The target is a DUF2087 domain-containing protein from Clostridia, possibly just one domain of it.

Target sequence: MEIKIKQFLDNQGRLKQLPAKNRVRQEVFRYLSSKFEDDRIYNEKEVNQILTEWSTIGDYFILRRGLVDSQLLNRMADGSQYWKNIIQDKGGKNNGQLSE

Starting nanobody, numbered sequentially along the chain: DVQLVESGGGLVQPGGSLRLSCAYSGSLGSSYYMDWYRQAPGKERELVAGIGVYSNYPADSTNYADSVKGRFTISRDSAKNTVYLQMNSLKPEDTAVYYCNAEVDRNGRSVQYWGQGTQVTVSS

In silico complex, binder last:
Amino acid sequence: MEIKIKQFLDNQGRLKQLPAKNRVRQEVFRYLSSKFEDDRIYNEKEVNQILTEWSTIGDYFILRRGLVDSQLLNRMADGSQYWKNIIQDKGGKNNGQLSE
Amino acid sequence: DVQLVESGGGLVQPGGSLRLSCAYSGSLGSSYYMDWYRQAPGKERELVAGIGVYSNYPADSTNYADSVKGRFTISRDSAKNTVYLQMNSLKPEDTAVYYCNAEVDRNGRSVQYWGQGTQVTVSS
């Protein structure tokens, strides 16, 4: 089911505010992940640039870590490479929602 | 420039409790994560709990591995530069070396700092 995030975007589709509620915040992260290509390896600077382009928050660190913690991006432990997680495993989640 | 020191590990019976502490020194900046990871023998290091502090948001962000939800609680005391992991209802599978980790932003680069680890043993 599509969760409404329009109120958190500006008229150019950039994130202007991060939602406080976790369920809505996860949908914002899903939206931001759609700005990444499925079969591409990014370095950290490239990730920062995409997040900066698609937000007016001014803090790409929170968005980058949110994408990683939501399992929407994967990365090497040293942060040298990032890639989009195409497969979302259902084993630890309920209906695409985090319990907490 | 950032140093992390874990304490509070030890031997405990199943069902018991421990509180781990991670004291940090140095500057973490305005947005950062403090995390607890663990590594059992023969297994990969796994995230247990994390607490994120963001300059633009008033509440800390917490997350937990499914295996510890409801039993472990991460918290912080910024006045003491310390992050805690309260571990209740401990099970033998919680036996591991627990590591404190800080992820900070340095001019657009993610930099991670690790403690030396503290052993937690839950004897069956």

Nothing here was measured: every structure and every outcome is a computed prediction.

The first step is P58D/D105N/Q112Y on the nanobody. P58 has no lasting contact, while in CDR3, D105 hydrogen-bonds to target Y60 and Q112 grazes target R75 and A77. The predicted binding verdict is strongly favorable, and this becomes the working design. Y112 hydrogen-bonds to target R75 and lies against D78 and G79, N105 rests on target F61, and D58 stays free. The tyrosine's reach plausibly helps, though the three replacements share the credit.

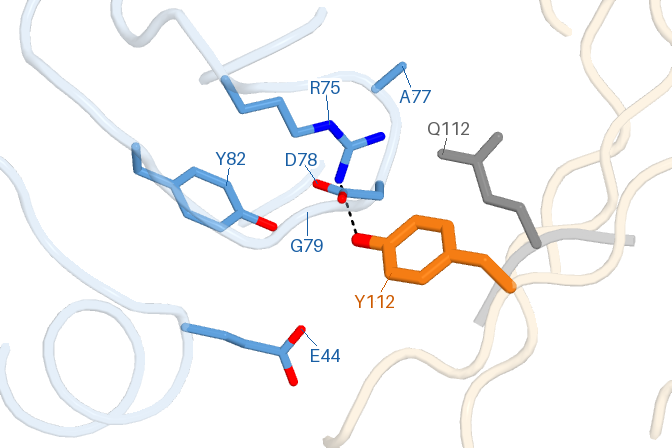
Q112Y beside target R75, D78 and G79, with the old side chain gray, the new one orange and target residues blue. These views use one predicted model apiece and draw its polar contacts as dashes; the text goes by what most predictions agree on, which may be fewer bonds.

Next, Y33F/N105D/Y112Q reverses two of those replacements and removes the hydroxyl from CDR1's Y33, which leans on target F61 and R65. Affinity will probably decrease. The nanobody shifts, and F33 keeps both neighbors, but Q112 only brushes target A77. Losing the tyrosine's contacts at 112 is a likely cost.

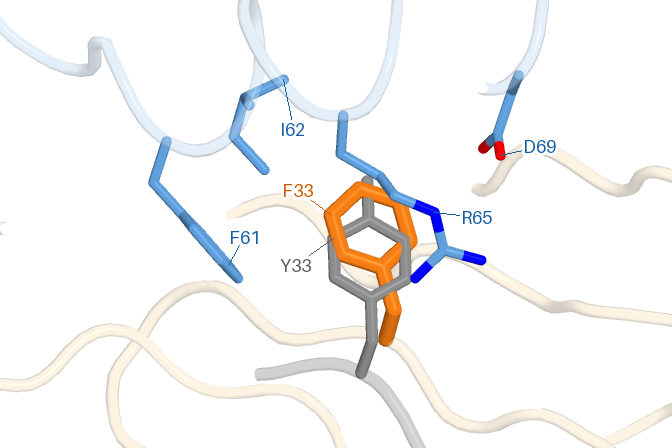
Y33F near target F61, I62 and R65.

Y33D/N107F/G108I changes the same tyrosine along with two CDR3 residues: N107, which skims target Y60, and G108, whose backbone hydrogen-bonds to target R64. The binder ends up binding far worse in the model, with no reliable placement on the target. Removing the ring at 33 or crowding the loop could each be responsible.

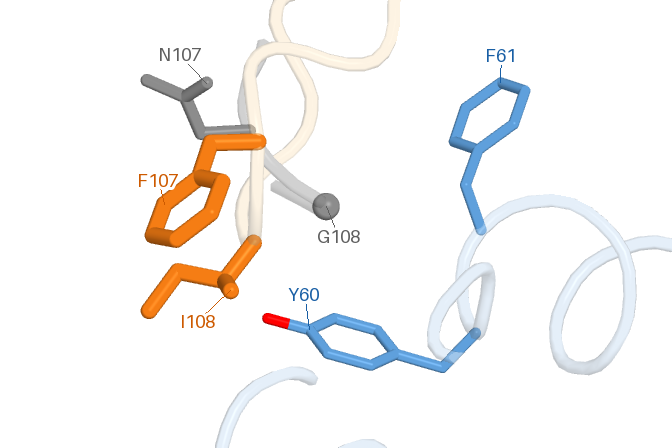
G108I and N107F overlaid on the earlier pose, near target Y60 and F61.

D35W/Y112V replaces CDR1's D35, salt-bridged to target R65, and the tyrosine bonded to target R75. This variant shows much poorer predicted binding and finds no convincing pose. Neither new side chain can hydrogen-bond to an arginine as its predecessor did, which may explain it.

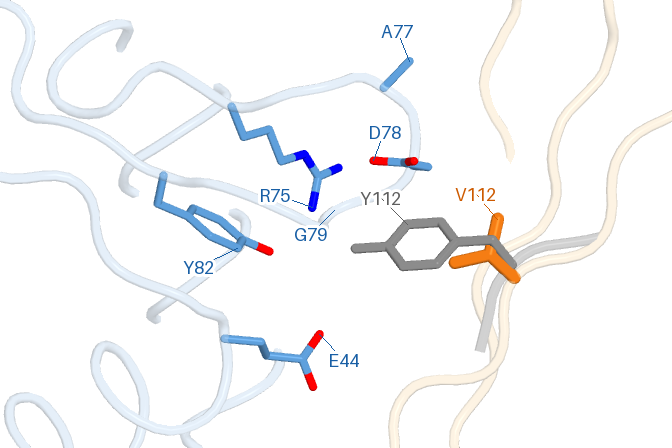
Y112V overlaid on the earlier pose, near target R75, D78 and G79.

In CDR2, Y54G/N56Y removes a tyrosine resting on target I62 and adds one in place of the unengaged N56. The modelled interface is plausibly more stable, so both replacements join the working design. G54 loses contact, but Y56 covers target L18 and I62. The ring seems better placed here, where it reaches two hydrophobic side chains.

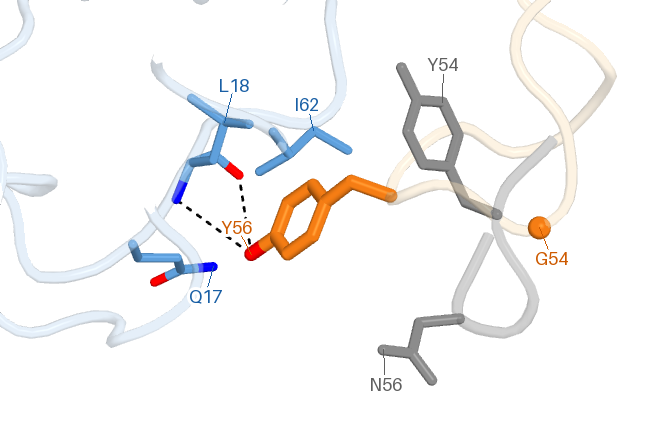
N56Y and Y54G near target Q17, L18 and I62, with the old binder overlaid on the new pose.

Y33I/S55P changes the ring against target F61 and R65, plus S55, which just reaches target I62. When the pair is introduced, predicted binding is greatly weakened and no dependable pose emerges. Isoleucine lacks a flat face for those neighbors, but proline could also distort CDR2.

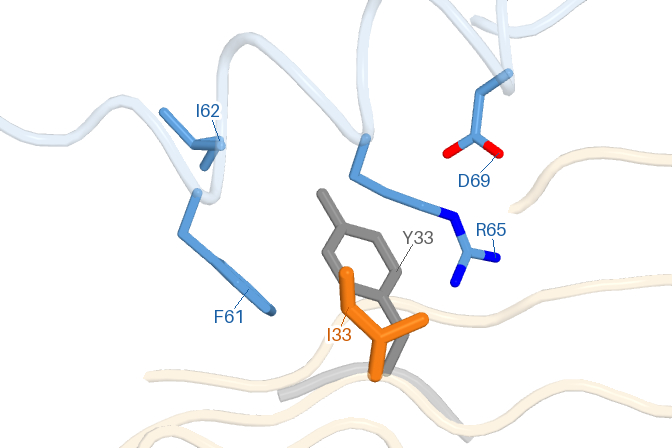
Y33I overlaid on the earlier pose, near target F61, I62 and R65.

Y56T/S110G/Y112S shrinks three residues. Y56 covers target L18 and I62, S110 hydrogen-bonds to target E44 and R64, and Y112 now bonds to target Y82 as well as R75. The computed verdict is strongly unfavorable. T56 and S112 fall out of contact, and G110 keeps only the backbone bond to target E44. These side chains are probably too short to reach their partners.

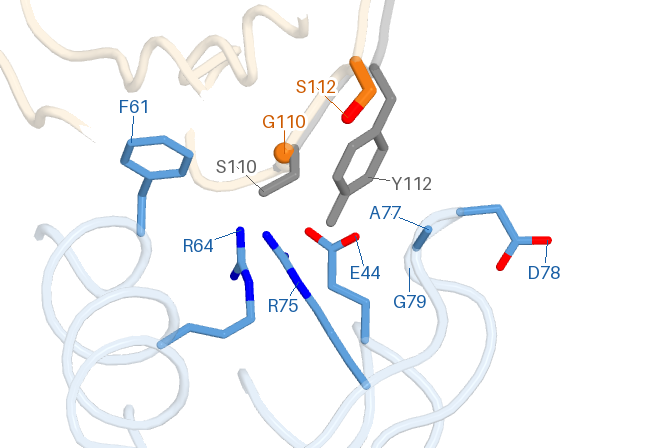
Y112S and S110G near target E44, R64, R75 and D78.

Y56W/G108W/S110L enlarges the residue on target L18 and I62 and the two that bond to target R64. Affinity will probably drop sharply. W56 retains its neighbors, but W108 hardly meets target G58, D59 and Y60, and L110 lies against target E44, F61 and R64 without hydrogen-bonding. The lost CDR3 bonds look more suspect than W56.

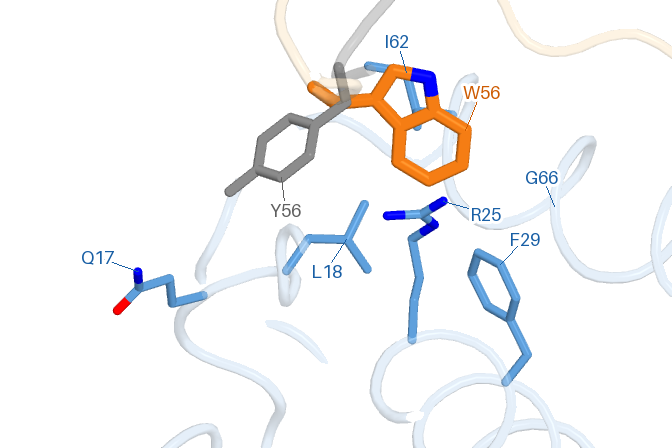
Y56W near target L18, R25, F29 and I62.

N107H/S110N alters the light touch on target Y60 and the serine bonded to target E44 and R64. The binder is predicted to end up binding far worse. N110 still bonds to both, so the contacts do not fully explain this. The nanobody does shift, costing G108 its bond to target R64 and bringing its E103 near the similarly charged target E44.

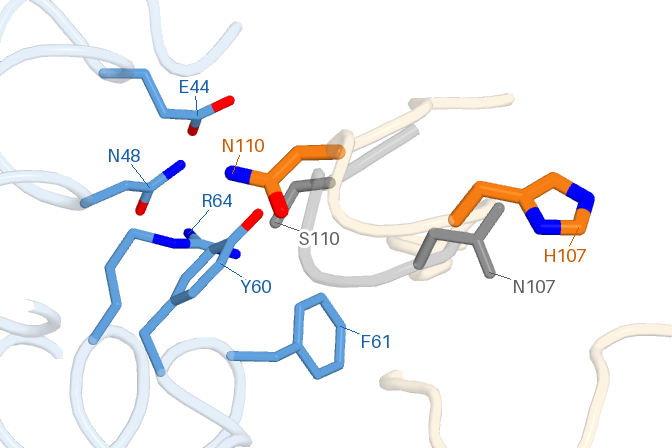
S110N and N107H near target E44, Y60 and R64.

S31T/Y112R replaces a CDR1 serine that grazes target F61 and the tyrosine spanning target R75, D78, G79 and Y82. The variant shows better predicted binding and becomes the working design. T31 nestles against target F61 and I62. R112 forms a salt bridge with target E44, bonds to Y82 and rests on D78, while a change in seating lets Y56 also reach target R25 and F29. These gains apparently outweigh having R112 close to the positive target R75.

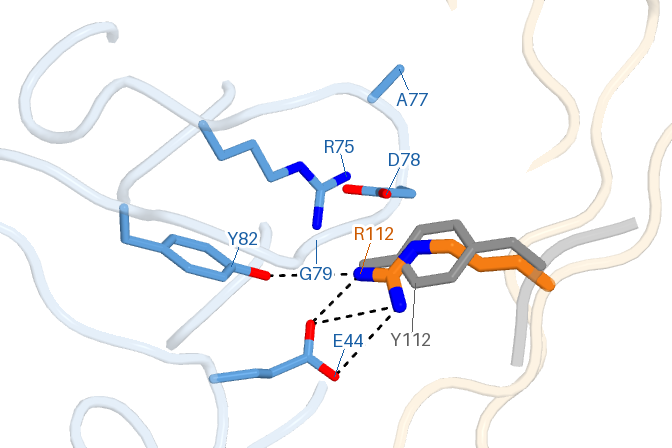
Y112R near target E44, R75, D78 and Y82.

S55G/E103R changes the serine skimming target I62 and CDR3's E103, which rests on target F61 and salt-bridges R65 and R75, albeit near target E44. The interface is predicted to be far less stable, with no trustworthy pose. Putting an arginine between two target arginines is the likely problem, though G55 is not tested alone.

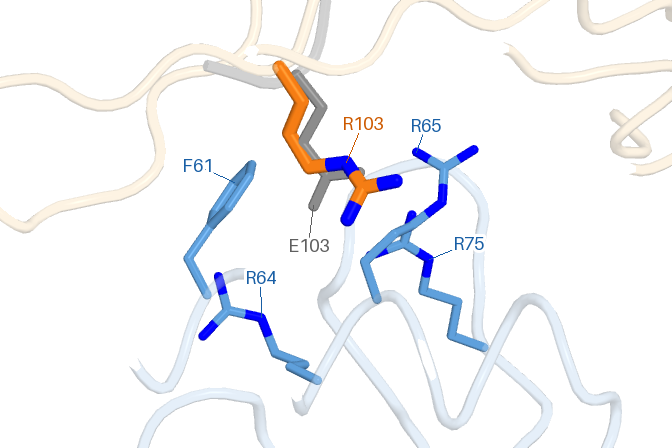
E103R overlaid on the earlier pose, near target R64, R65 and R75.

Y56N/R112D replaces the ring among target L18, R25, F29 and I62, and the arginine paired with target E44. With these in place, modelled binding is greatly weakened. The nanobody moves, N56 only brushes target A20 and R25, and D112 disengages. Asparagine covers little hydrophobic surface, and aspartate is probably too short and unsuited to the nearby acids.

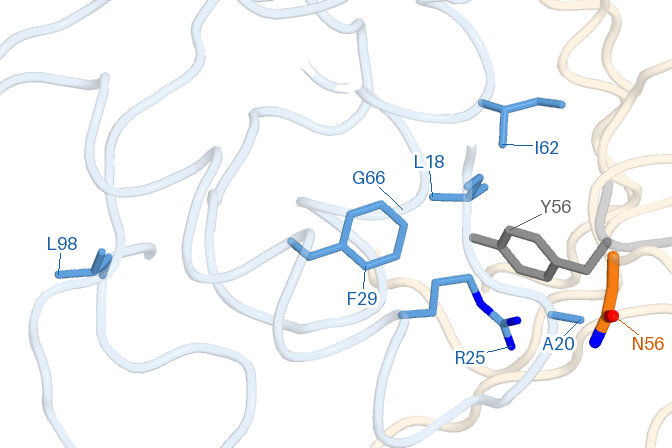
Y56N near target L18, A20, R25, F29 and I62.

G50Y/G108M fills out two glycines, one in CDR2 just touching target R65 and one bonded to target R64. The predicted verdict is strongly unfavorable. Y50 meets target D69 and M108 meets target G58, D59 and Y60, but the nanobody's framework loses contacts with target D69, M76 and A77. The bulk seems to push the binder out of position.

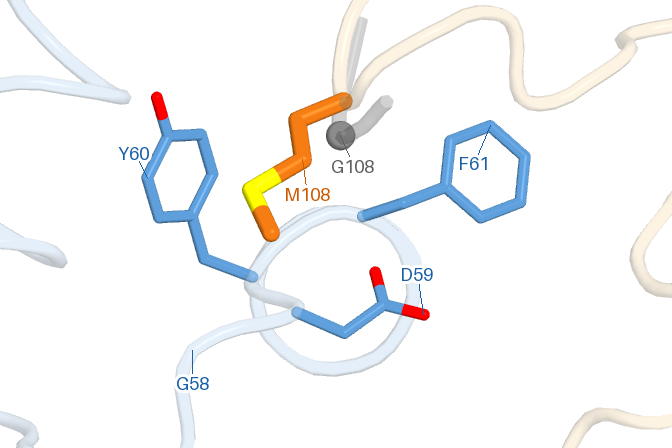
G108M near target G58, D59, Y60 and F61.

T31P/Y56S/A59L changes the threonine on target F61 and I62, the ring beside target L18 and F29, and CDR2's A59, which touches target E100. Affinity will probably fall a long way. P31 keeps its neighbors, but S56 and L59 lose theirs, and Y57 gives up a hydrogen bond to the backbone of target L18. A loosened CDR2 is the likely cause.

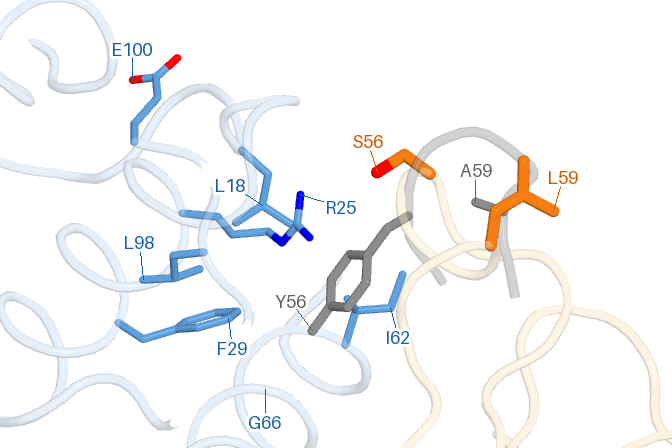
Y56S and A59L near target L18, F29, I62 and E100.

T31S/S55A/N105D alters T31 on target F61 and I62, S55 at the edge of I62, and N105, which now bonds to target D59 while resting on F61. The binder ends up binding far worse in the prediction. A55 is out of contact, S31 bonds to target D59, and D105 turns to target Y60, as framework contacts with target M76 and A77 vanish. Aspartate may be less welcome than asparagine beside the acidic D59.

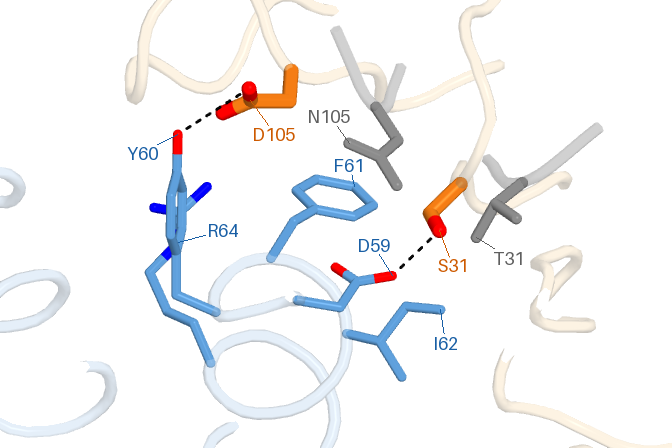
N105D and T31S near target D59, Y60, F61 and I62.

T31Y/G108N enlarges the threonine against target F61 and I62 and the glycine bonded to target R64. This variant shows poorer computed binding. Y31 bonds to target D59, and N108 keeps the R64 bond while adding others to the target backbone at G58, Y60 and F61. However, Y56 slips off target R25 and F29, which may cost more than the new bonds supply.

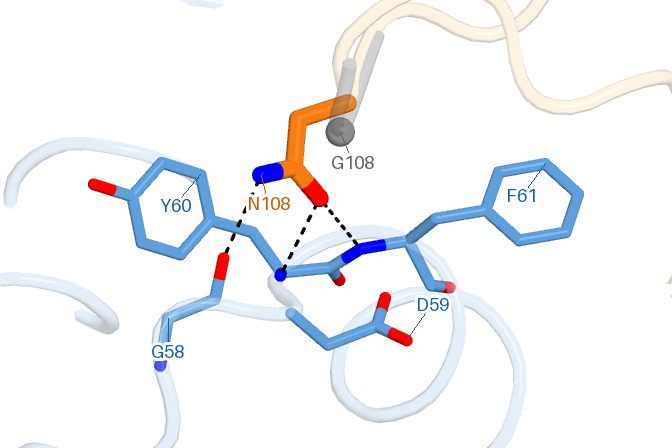
G108N near target G58, D59, Y60 and F61.

D35Y/Y56K replaces the acid paired with target R65 and the ring among target L18, R25, F29 and I62. The modelled interface is much less stable, and no pose is convincing. The salt bridge is no longer possible, and lysine probably suits a hydrophobic patch bordered by arginine poorly.

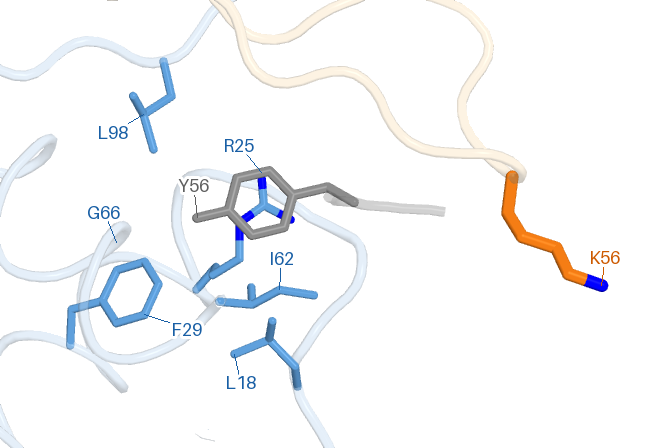
Y56K overlaid on the earlier pose, near target L18, R25, F29 and I62.

G50S/G108T puts modest side chains on the glycines next to target R65 and R64. When they are introduced, predicted binding is weakened. S50 only skims target R65 and D69, and T108 trades the backbone bond to target R64 for one to Y60. Even a small side chain may disturb this loop.

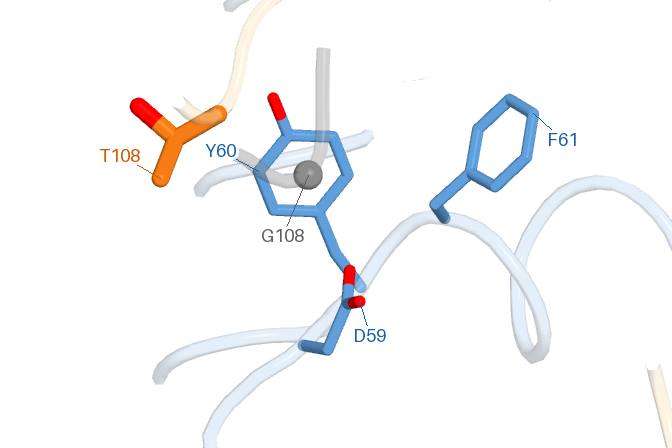
G108T near target D59, Y60 and F61.

The best design overall carries S31T/Y54G/N56Y/P58D/D105N/Q112R and is predicted to bind far better than the starting nanobody, with a confidently modelled interface.

Its sequence: DVQLVESGGGLVQPGGSLRLSCAYSGSLGSTYYMDWYRQAPGKERELVAGIGVGSYYDADSTNYADSVKGRFTISRDSAKNTVYLQMNSLKPEDTAVYYCNAEVNRNGRSVRYWGQGTQVTVSS

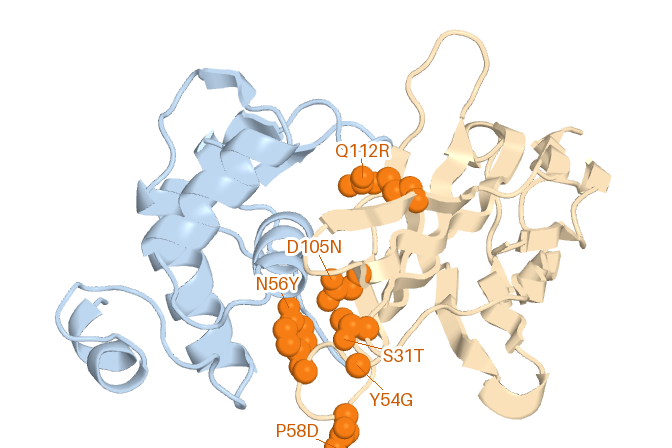
The whole final complex, with the target pale blue, the binder pale orange and side chains that differ from the start as orange spheres.

Every step changes several residues, so preferences at single positions are inferences. The predictions favor acids at binder positions 35 and 103, facing target R65 and R75, and aromatic rings at 33, against target F61 and R65, and at 56, against target L18, F29 and I62. Position 112 seems to need a long side chain that can hydrogen-bond: tyrosine, or arginine pairing with target E44. Around target F61, the favored residues are threonine at 31, asparagine at 105 and serine at 110, with G108 offering its backbone to target R64.

The predictions argue against removing those acids or rings, shortening 112, and adding side chains at 50 or 108. New contacts there or at 31 do not appear to pay when they displace the ones already holding the nanobody in place.